The target was the bacillithiol system redox-active protein YtxJ from Bacteroidota.

Target sequence: MSFFKNIFGSSENQNESNIKMDWEPLNHITQLDEIVTLSKEKPVAIFKHSTRCSISRMALKQFENEFDFPEKVTPYFLDLIAFRDISNNIASRFGVQHQSPQLILIKNGKAVYNTSHSDIDAVALKTKV

Starting binder sequence: SRVLEMIEFLLNLLKAIVEEAIRTGASEELIEDLKRAYRQFTTAARESRNKERLARYMANHLGMYVDRYRPVFEREYRKFLARQ

Co-folded model of the target and the binder:
Amino acid sequence: MSFFKNIFGSSENQNESNIKMDWEPLNHITQLDEIVTLSKEKPVAIFKHSTRCSISRMALKQFENEFDFPEKVTPYFLDLIAFRDISNNIASRFGVQHQSPQLILIKNGKAVYNTSHSDIDAVALKTKV
Amino acid sequence: SRVLEMIEFLLNLLKAIVEEAIRTGASEELIEDLKRAYRQFTTAARESRNKERLARYMANHLGMYVDRYRPVFEREYRKFLARQ
Repeated sequence: MSFFKNIFGSSENQNESNIKMDWEPLNHITQLDEIVTLSKEKPVAIFKHSTRCSISRMALKQFENEFDFPEKVTPYFLDLIAFRDISNNIASRFGVQHQSPQLILIKNGKAVYNTSHSDIDAVALKTKV
Repeated sequence: SRVLEMIEFLLNLLKAIVEEAIRTGASEELIEDLKRAYRQFTTAARESRNKERLARYMANHLGMYVDRYRPVFEREYRKFLARQ
């Protein structure tokens, strides 16, 4: 008897809806200036993802599955392994301690919320935008 | 509390999976990823404001290893049940 399915779940992929987030790629350091400007009109969320980390893959998958409010926040995606210089600049510019993975909400050029690892939660983000 | 006992079980299970991966000579990449997950979940167990959500998140994450480490899962779960 598979007693694990109630605790650990099965990999059950029901009728997958075609939900694809329209990520803005964050791959150039000058985009941080653009993000500051844009955040004065519409909040910006930066998702810092580590491609080497299963925790980060799970956090990203869960965030993508739950994100349904693109009209309220512009989501940016950072591959923090490939763009470590951008990741470091985010920490210094916005005064947030680096974490991997990390979700940062920018309003009016300031980080007003950040969270990391298993605490990354699109439903919680929705309450802050 | 019941959710805190579940989190403790899941941490013990992940630790046992790390030990088994080392013992059986799993790839360095897998062992390092498992160790990283153990550190992050240990911190989350102390600091998370939503322990119920954390427990589900940890269980879902560990689910990817059930087929590979089933004897470890079975052993650790029986230990958990014996403590109830």

All structures and binding effects described here were computed, and none has been tested by experiment.

## Mutant 1: H61W

H61W raised the predicted affinity of the starting binder. In binder helix 3, H61 had hydrogen-bonded to target S54 and rested against S54 and I55. Tryptophan preserved these interactions and also reached target M58. Its larger ring probably covered more of this nonpolar helical surface while still offering a hydrogen-bond donor. The mutation was carried forward.

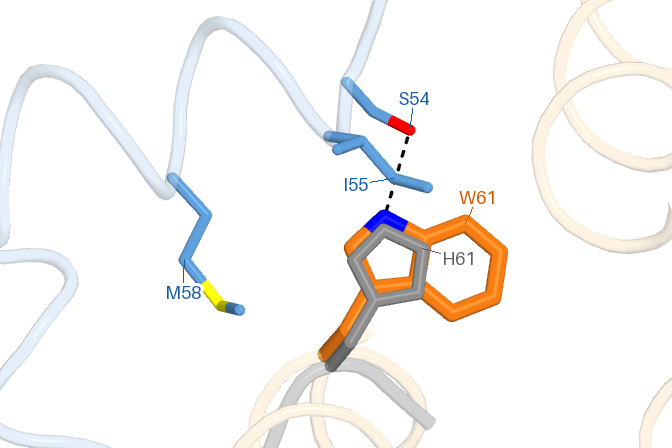
H61W beside target S54, I55 and M58, with the old side chain in gray, the new one in orange and target residues in blue. Only one of the repeated predictions is pictured each time, with dashes for its possible hydrogen bonds; some don't hold up in repeat predictions, and the text doesn't count them.

## Mutant 2: Q40I/N60K

With Q40I/N60K in place, predicted binding was stronger than for the best design so far. In binder helix 2, isoleucine kept the contacts of Q40 with target I55 and H117 but gave up a hydrogen bond to the target S100 backbone. In helix 3, K60 lay against target M58, as asparagine had. Elsewhere, binder Y57 lost contact with target Q62. A nonpolar neighbor may have suited I55 better, but neither mutation was tested alone. Both were retained.

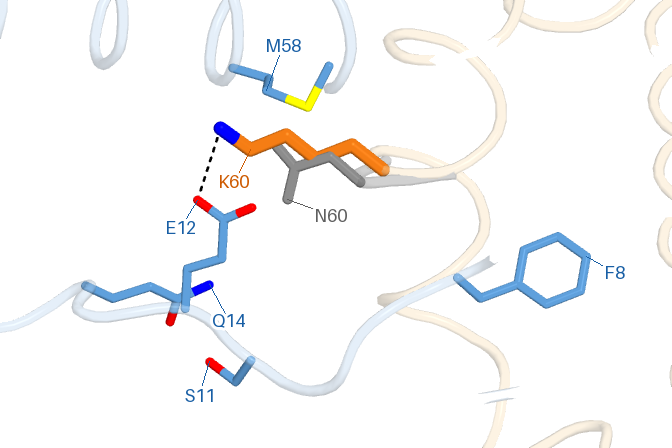
N60K shown with target F8, S11, E12, Q14 and M58.

## Mutant 3: Y77R

Judged against the best design so far, the modeled hold of Y77R on the target was neither firmer nor looser. Y77, late in binder helix 3, had contacted target F3 and F4, whereas arginine contacted M1 and F4. The long aliphatic portion of arginine may have substituted adequately for the ring. The mutation was not kept.

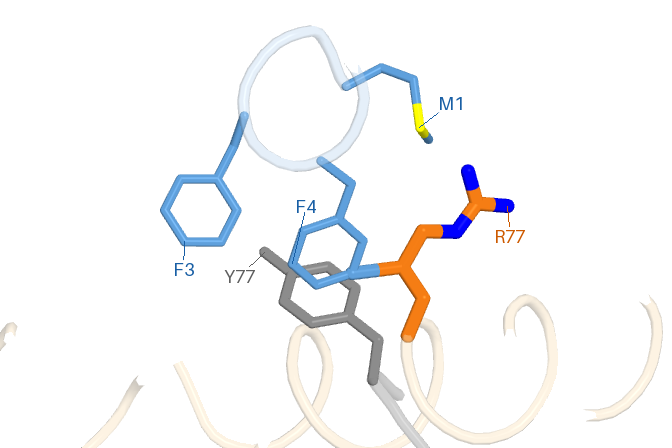
Y77R near target M1, F3 and F4.

## Mutant 4: Y57E

Y57E was predicted to worsen binding. In binder helix 3, tyrosine had hydrogen-bonded to the backbone of target I55 and A59 and leaned on M58 and S118. Glutamate formed a hydrogen bond to target Q62 but retained only S118 among the earlier partners. The new bond apparently did not compensate for removing a ring and placing a charge in partly nonpolar surroundings. The mutant was set aside.

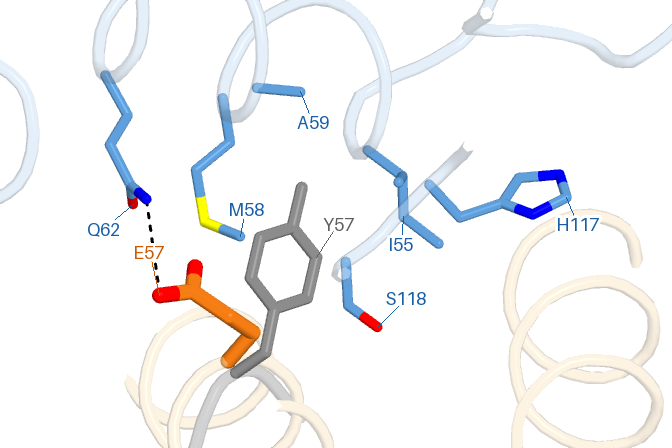
Y57E among target I55, M58, A59, Q62 and S118.

## Mutant 5: R49P

R49P increased the computed affinity over the best design so far. R49, in a binder loop, had made no persistent contact with the target, and proline only grazed target D119, so the contacts did not explain the gain. Proline restricts backbone motion and may have steadied the loop leading into helix 3. R49P joined the retained mutations.

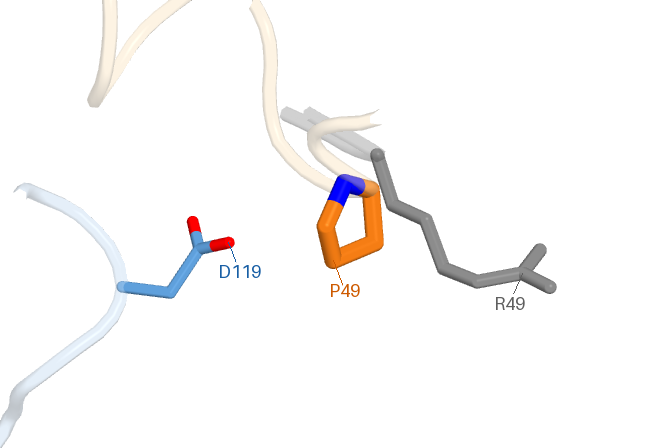
R49P next to target D119.

## Mutant 6: G63V

With G63V in place, binding was expected to be about the same as for the best design so far. Glycine in binder helix 3 had made marginal contact with target F8. Valine settled against target F4, while binder L10, L13 and L62 all lost their contacts with F8. The added bulk seemed to exchange one set of nonpolar interactions for another, and glycine was kept.

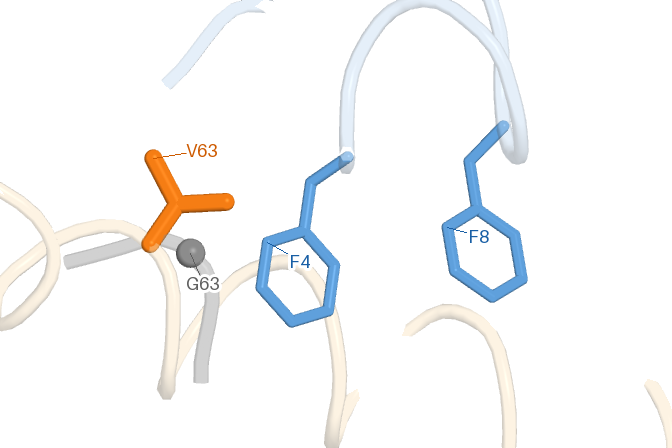
G63V with target F4 and F8.

## Mutant 7: D33E

Relative to the best design so far, D33E had a looser predicted hold on the target. In binder helix 2, both aspartate and glutamate contacted target S54 and hydrogen-bonded to its backbone and side chain. Binder P49 and Y57 even gained packing against target D119 and A59, respectively, so the contacts did not account for the decline. The longer, more flexible glutamate may have paid a higher cost to make the same bonds. D33 was retained.

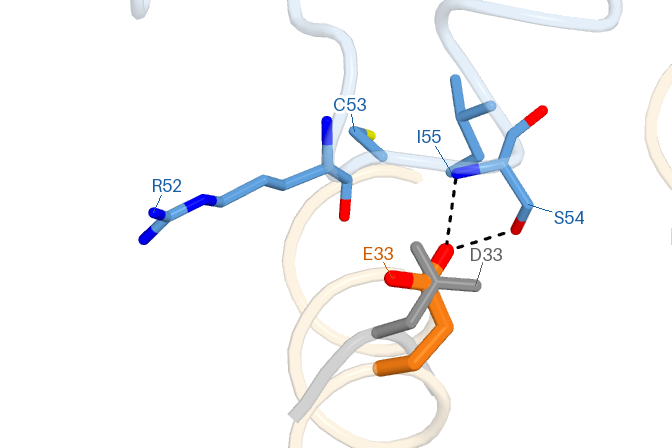
D33E alongside target R52, C53, S54 and I55.

## Mutant 8: W61Q

W61Q was predicted to impair binding severely. Binder W61 had hydrogen-bonded to target S54 and covered S54, I55 and M58. The mutant yielded no reliable bound arrangement, so its contacts could not be assigned. Glutamine can also donate hydrogen bonds, which suggested that the ring surface supplied by histidine, and more amply by tryptophan, mattered here. Tryptophan stayed.

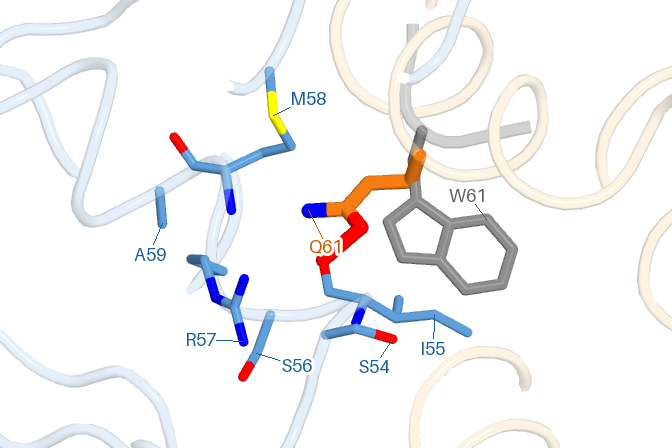
W61Q with the target segment from S54 to A59.

## Mutant 9: R53L

R53L sharply lowered the predicted affinity. Early in binder helix 3, R53 had hydrogen-bonded to the backbone of target S118 and I120 and lain against D121, with which it formed a salt bridge. Leucine merely brushed S118, and binder W61 also lost its packing against target S54. This target loop probably required the reach, positive charge and hydrogen-bond donors of arginine, which leucine lacks. The mutation was discarded.

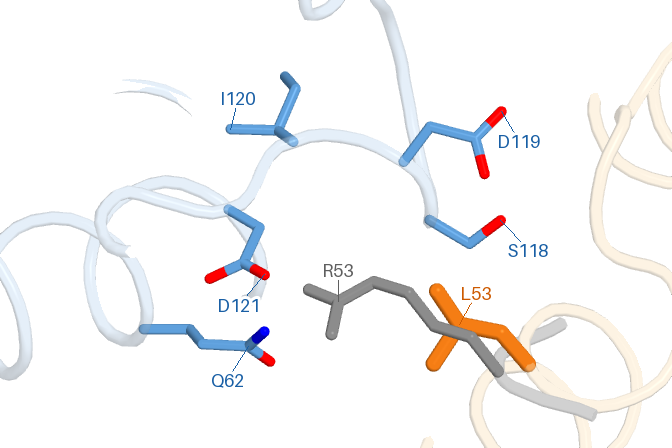
R53L near target Q62, S118, D119, I120 and D121.

## Mutant 10: L54D/L62F

With L54D/L62F in place, computed binding was far weaker than for the best design so far. In binder helix 3, L54 had lightly touched target S118, and L62 had rested on target F8. The mutant could not be placed on the target with any certainty. Aspartate might have destabilized the helix, or phenylalanine might have crowded F8, but their effects could not be separated. Both leucines were kept.

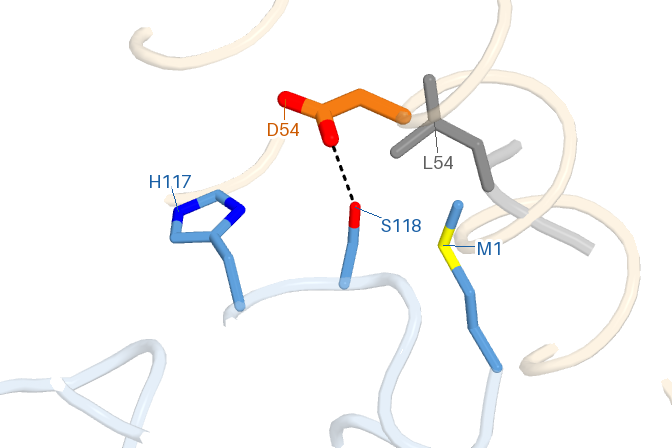
L54D shown with target M1, H117 and S118.

## Mutant 11: D33Y

Compared with the best design so far, the modeled grip of D33Y on the target was much looser. Binder D33 had hydrogen-bonded to the backbone and side chain of target S54, and no dependable complex emerged with tyrosine. Together with D33E, this result suggested that the site preferred a short carboxylate and had little tolerance for a bulky, uncharged ring. The mutation was not adopted.

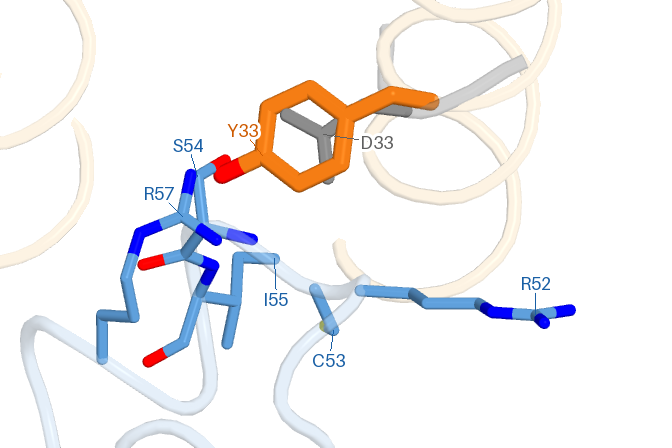
D33Y, overlaid on the earlier design's pose, with target R52, C53, S54, I55 and R57.

## Mutant 12: F41L

F41L was predicted to leave binding essentially unchanged. Both side chains met target I55 from binder helix 2, and in the mutant, binder P49 and Y57 gained packing against target D119 and A59, respectively. The I55 contact appeared to be served equally well by an aromatic or an aliphatic residue. F41 remained in the design.

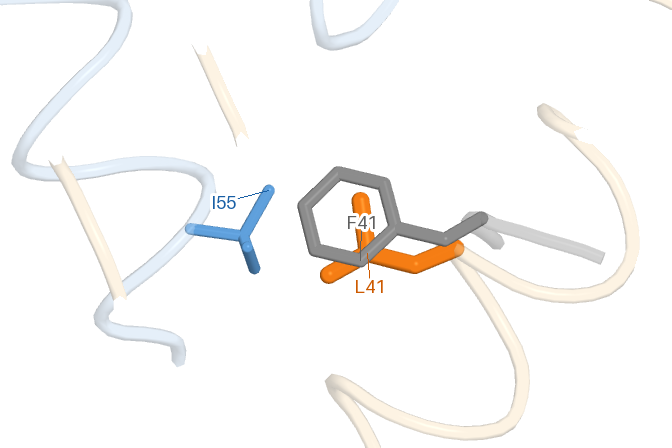
F41L beside target I55.

## Mutant 13: Y57F

Y57F raised the predicted affinity above that of the best design so far. Removing the hydroxyl eliminated hydrogen bonds to the backbone of target I55 and A59. The ring nevertheless stayed against target I55, M58 and S118 and added packing with A59 and Q62, while binder P49 settled against target D119. The hydroxyl's bonds may not have repaid the cost of burying a polar group, a reading consistent with Y57E. The mutation was carried forward.

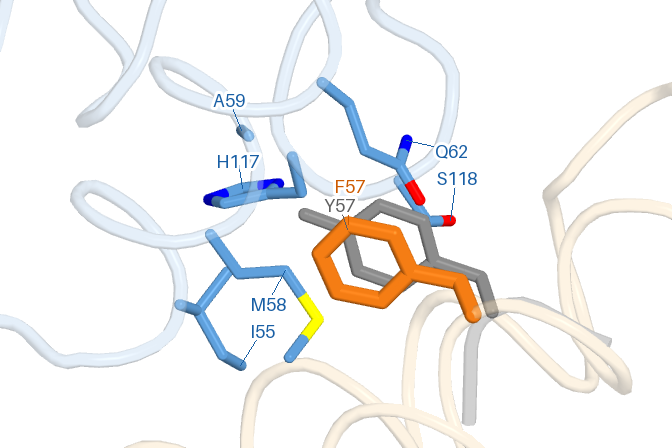
Y57F among target I55, M58, A59, Q62 and S118.

## Mutant 14: L10K

With L10K in place, modeled binding roughly matched that of the best design so far. In binder helix 1, lysine contacted target F8 as leucine had, and binder V66 and Y77 gained contacts with target F4 and I7, respectively. Lysine may have laid its methylene groups against the ring while leaving its charge in solvent. L10 was kept.

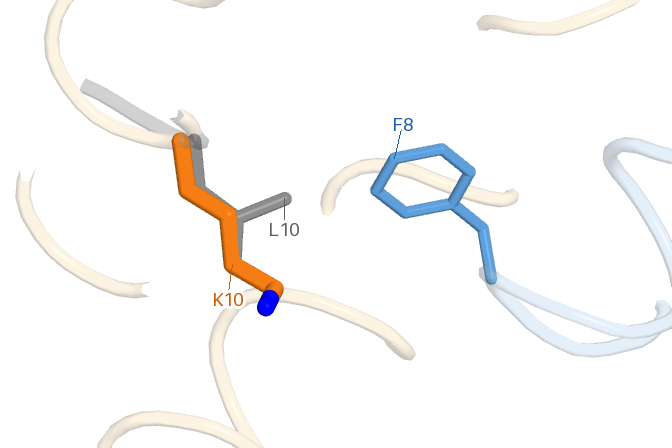
L10K next to target F8.

## Mutant 15: Y77F

Against the best design so far, the predicted hold of Y77F was neither tighter nor weaker. Phenylalanine preserved the contacts of binder Y77 with target F3 and F4 and also reached I7. Since arginine had likewise made little difference, this position seemed to need neither the hydroxyl nor a ring. The mutation was not retained.

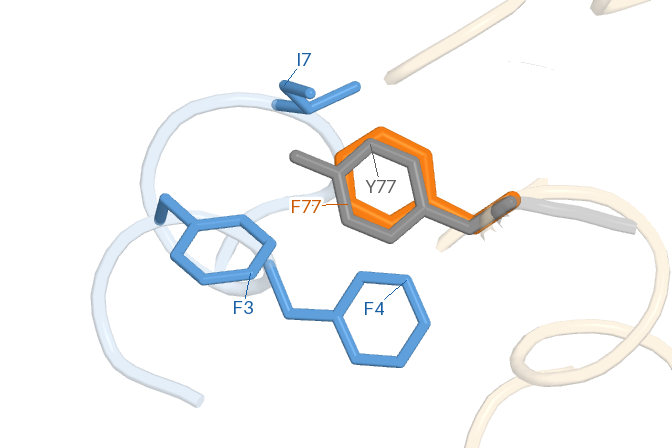
Y77F with target F3, F4 and I7.

## Mutant 16: I40R/F57Y

I40R/F57Y was predicted to worsen binding greatly. Binder R40 kept the contacts with target I55 and H117 and added hydrogen bonds to H117 and the S100 backbone. Binder Y57 hydrogen-bonded to the target I55 backbone but lost packing against I55 and A59, and binder P49 lost its packing against target D119. The return to tyrosine undid an earlier gain, and the size of the decline suggested that arginine added a penalty, although I40R was not tested alone. Neither mutation was kept.

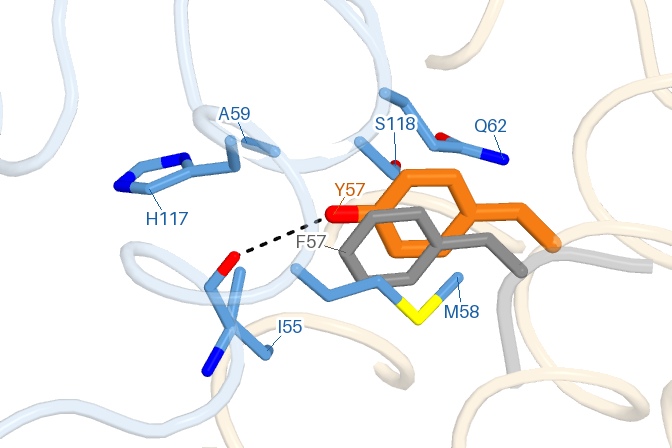
F57Y among target I55, M58, A59, Q62 and S118.

## Final design and target preferences

The best design overall was mutant 13, which carried Q40I/R49P/Y57F/N60K/W61 in place of the starting residues, W61 having come from H61W. It was predicted to bind far more strongly than the starting binder.

Final binder sequence: SRVLEMIEFLLNLLKAIVEEAIRTGASEELIEDLKRAYRIFTTAARESPNKERLARFMAKWLGMYVDRYRPVFEREYRKFLARQ

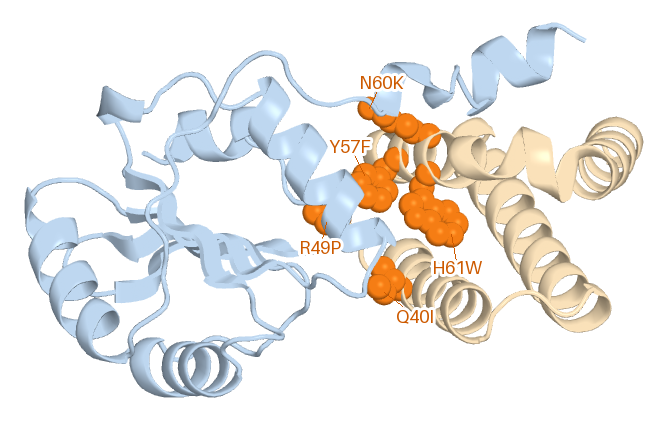
The final complex, with the target in pale blue, the binder in pale orange and side chains that differ from the start as orange spheres.

The predictions favored aromatic and nonpolar coverage of the target helix bearing I55, M58 and A59. On the binder, this meant tryptophan at position 61, phenylalanine at 57 and either phenylalanine or leucine at 41. Binder I40 and K60 were favored as a pair, and proline was preferred at loop position 49. Polar anchors flanked this patch: the short carboxylate of binder D33 at target S54, and binder R53 at the target loop from S118 to D121. Around target F3, F4 and F8, binder positions 10, 63 and 77 tolerated the substitutions tried without benefiting from them.

The predictions disfavored larger side chains at binder position 33, leucine at 53, flexible polar residues in place of the rings at 57 and 61, and the combinations L54D/L62F and I40R/F57Y. Overall, they favored preserving the polar anchors and extending nonpolar contact between them over adding further hydrogen bonds.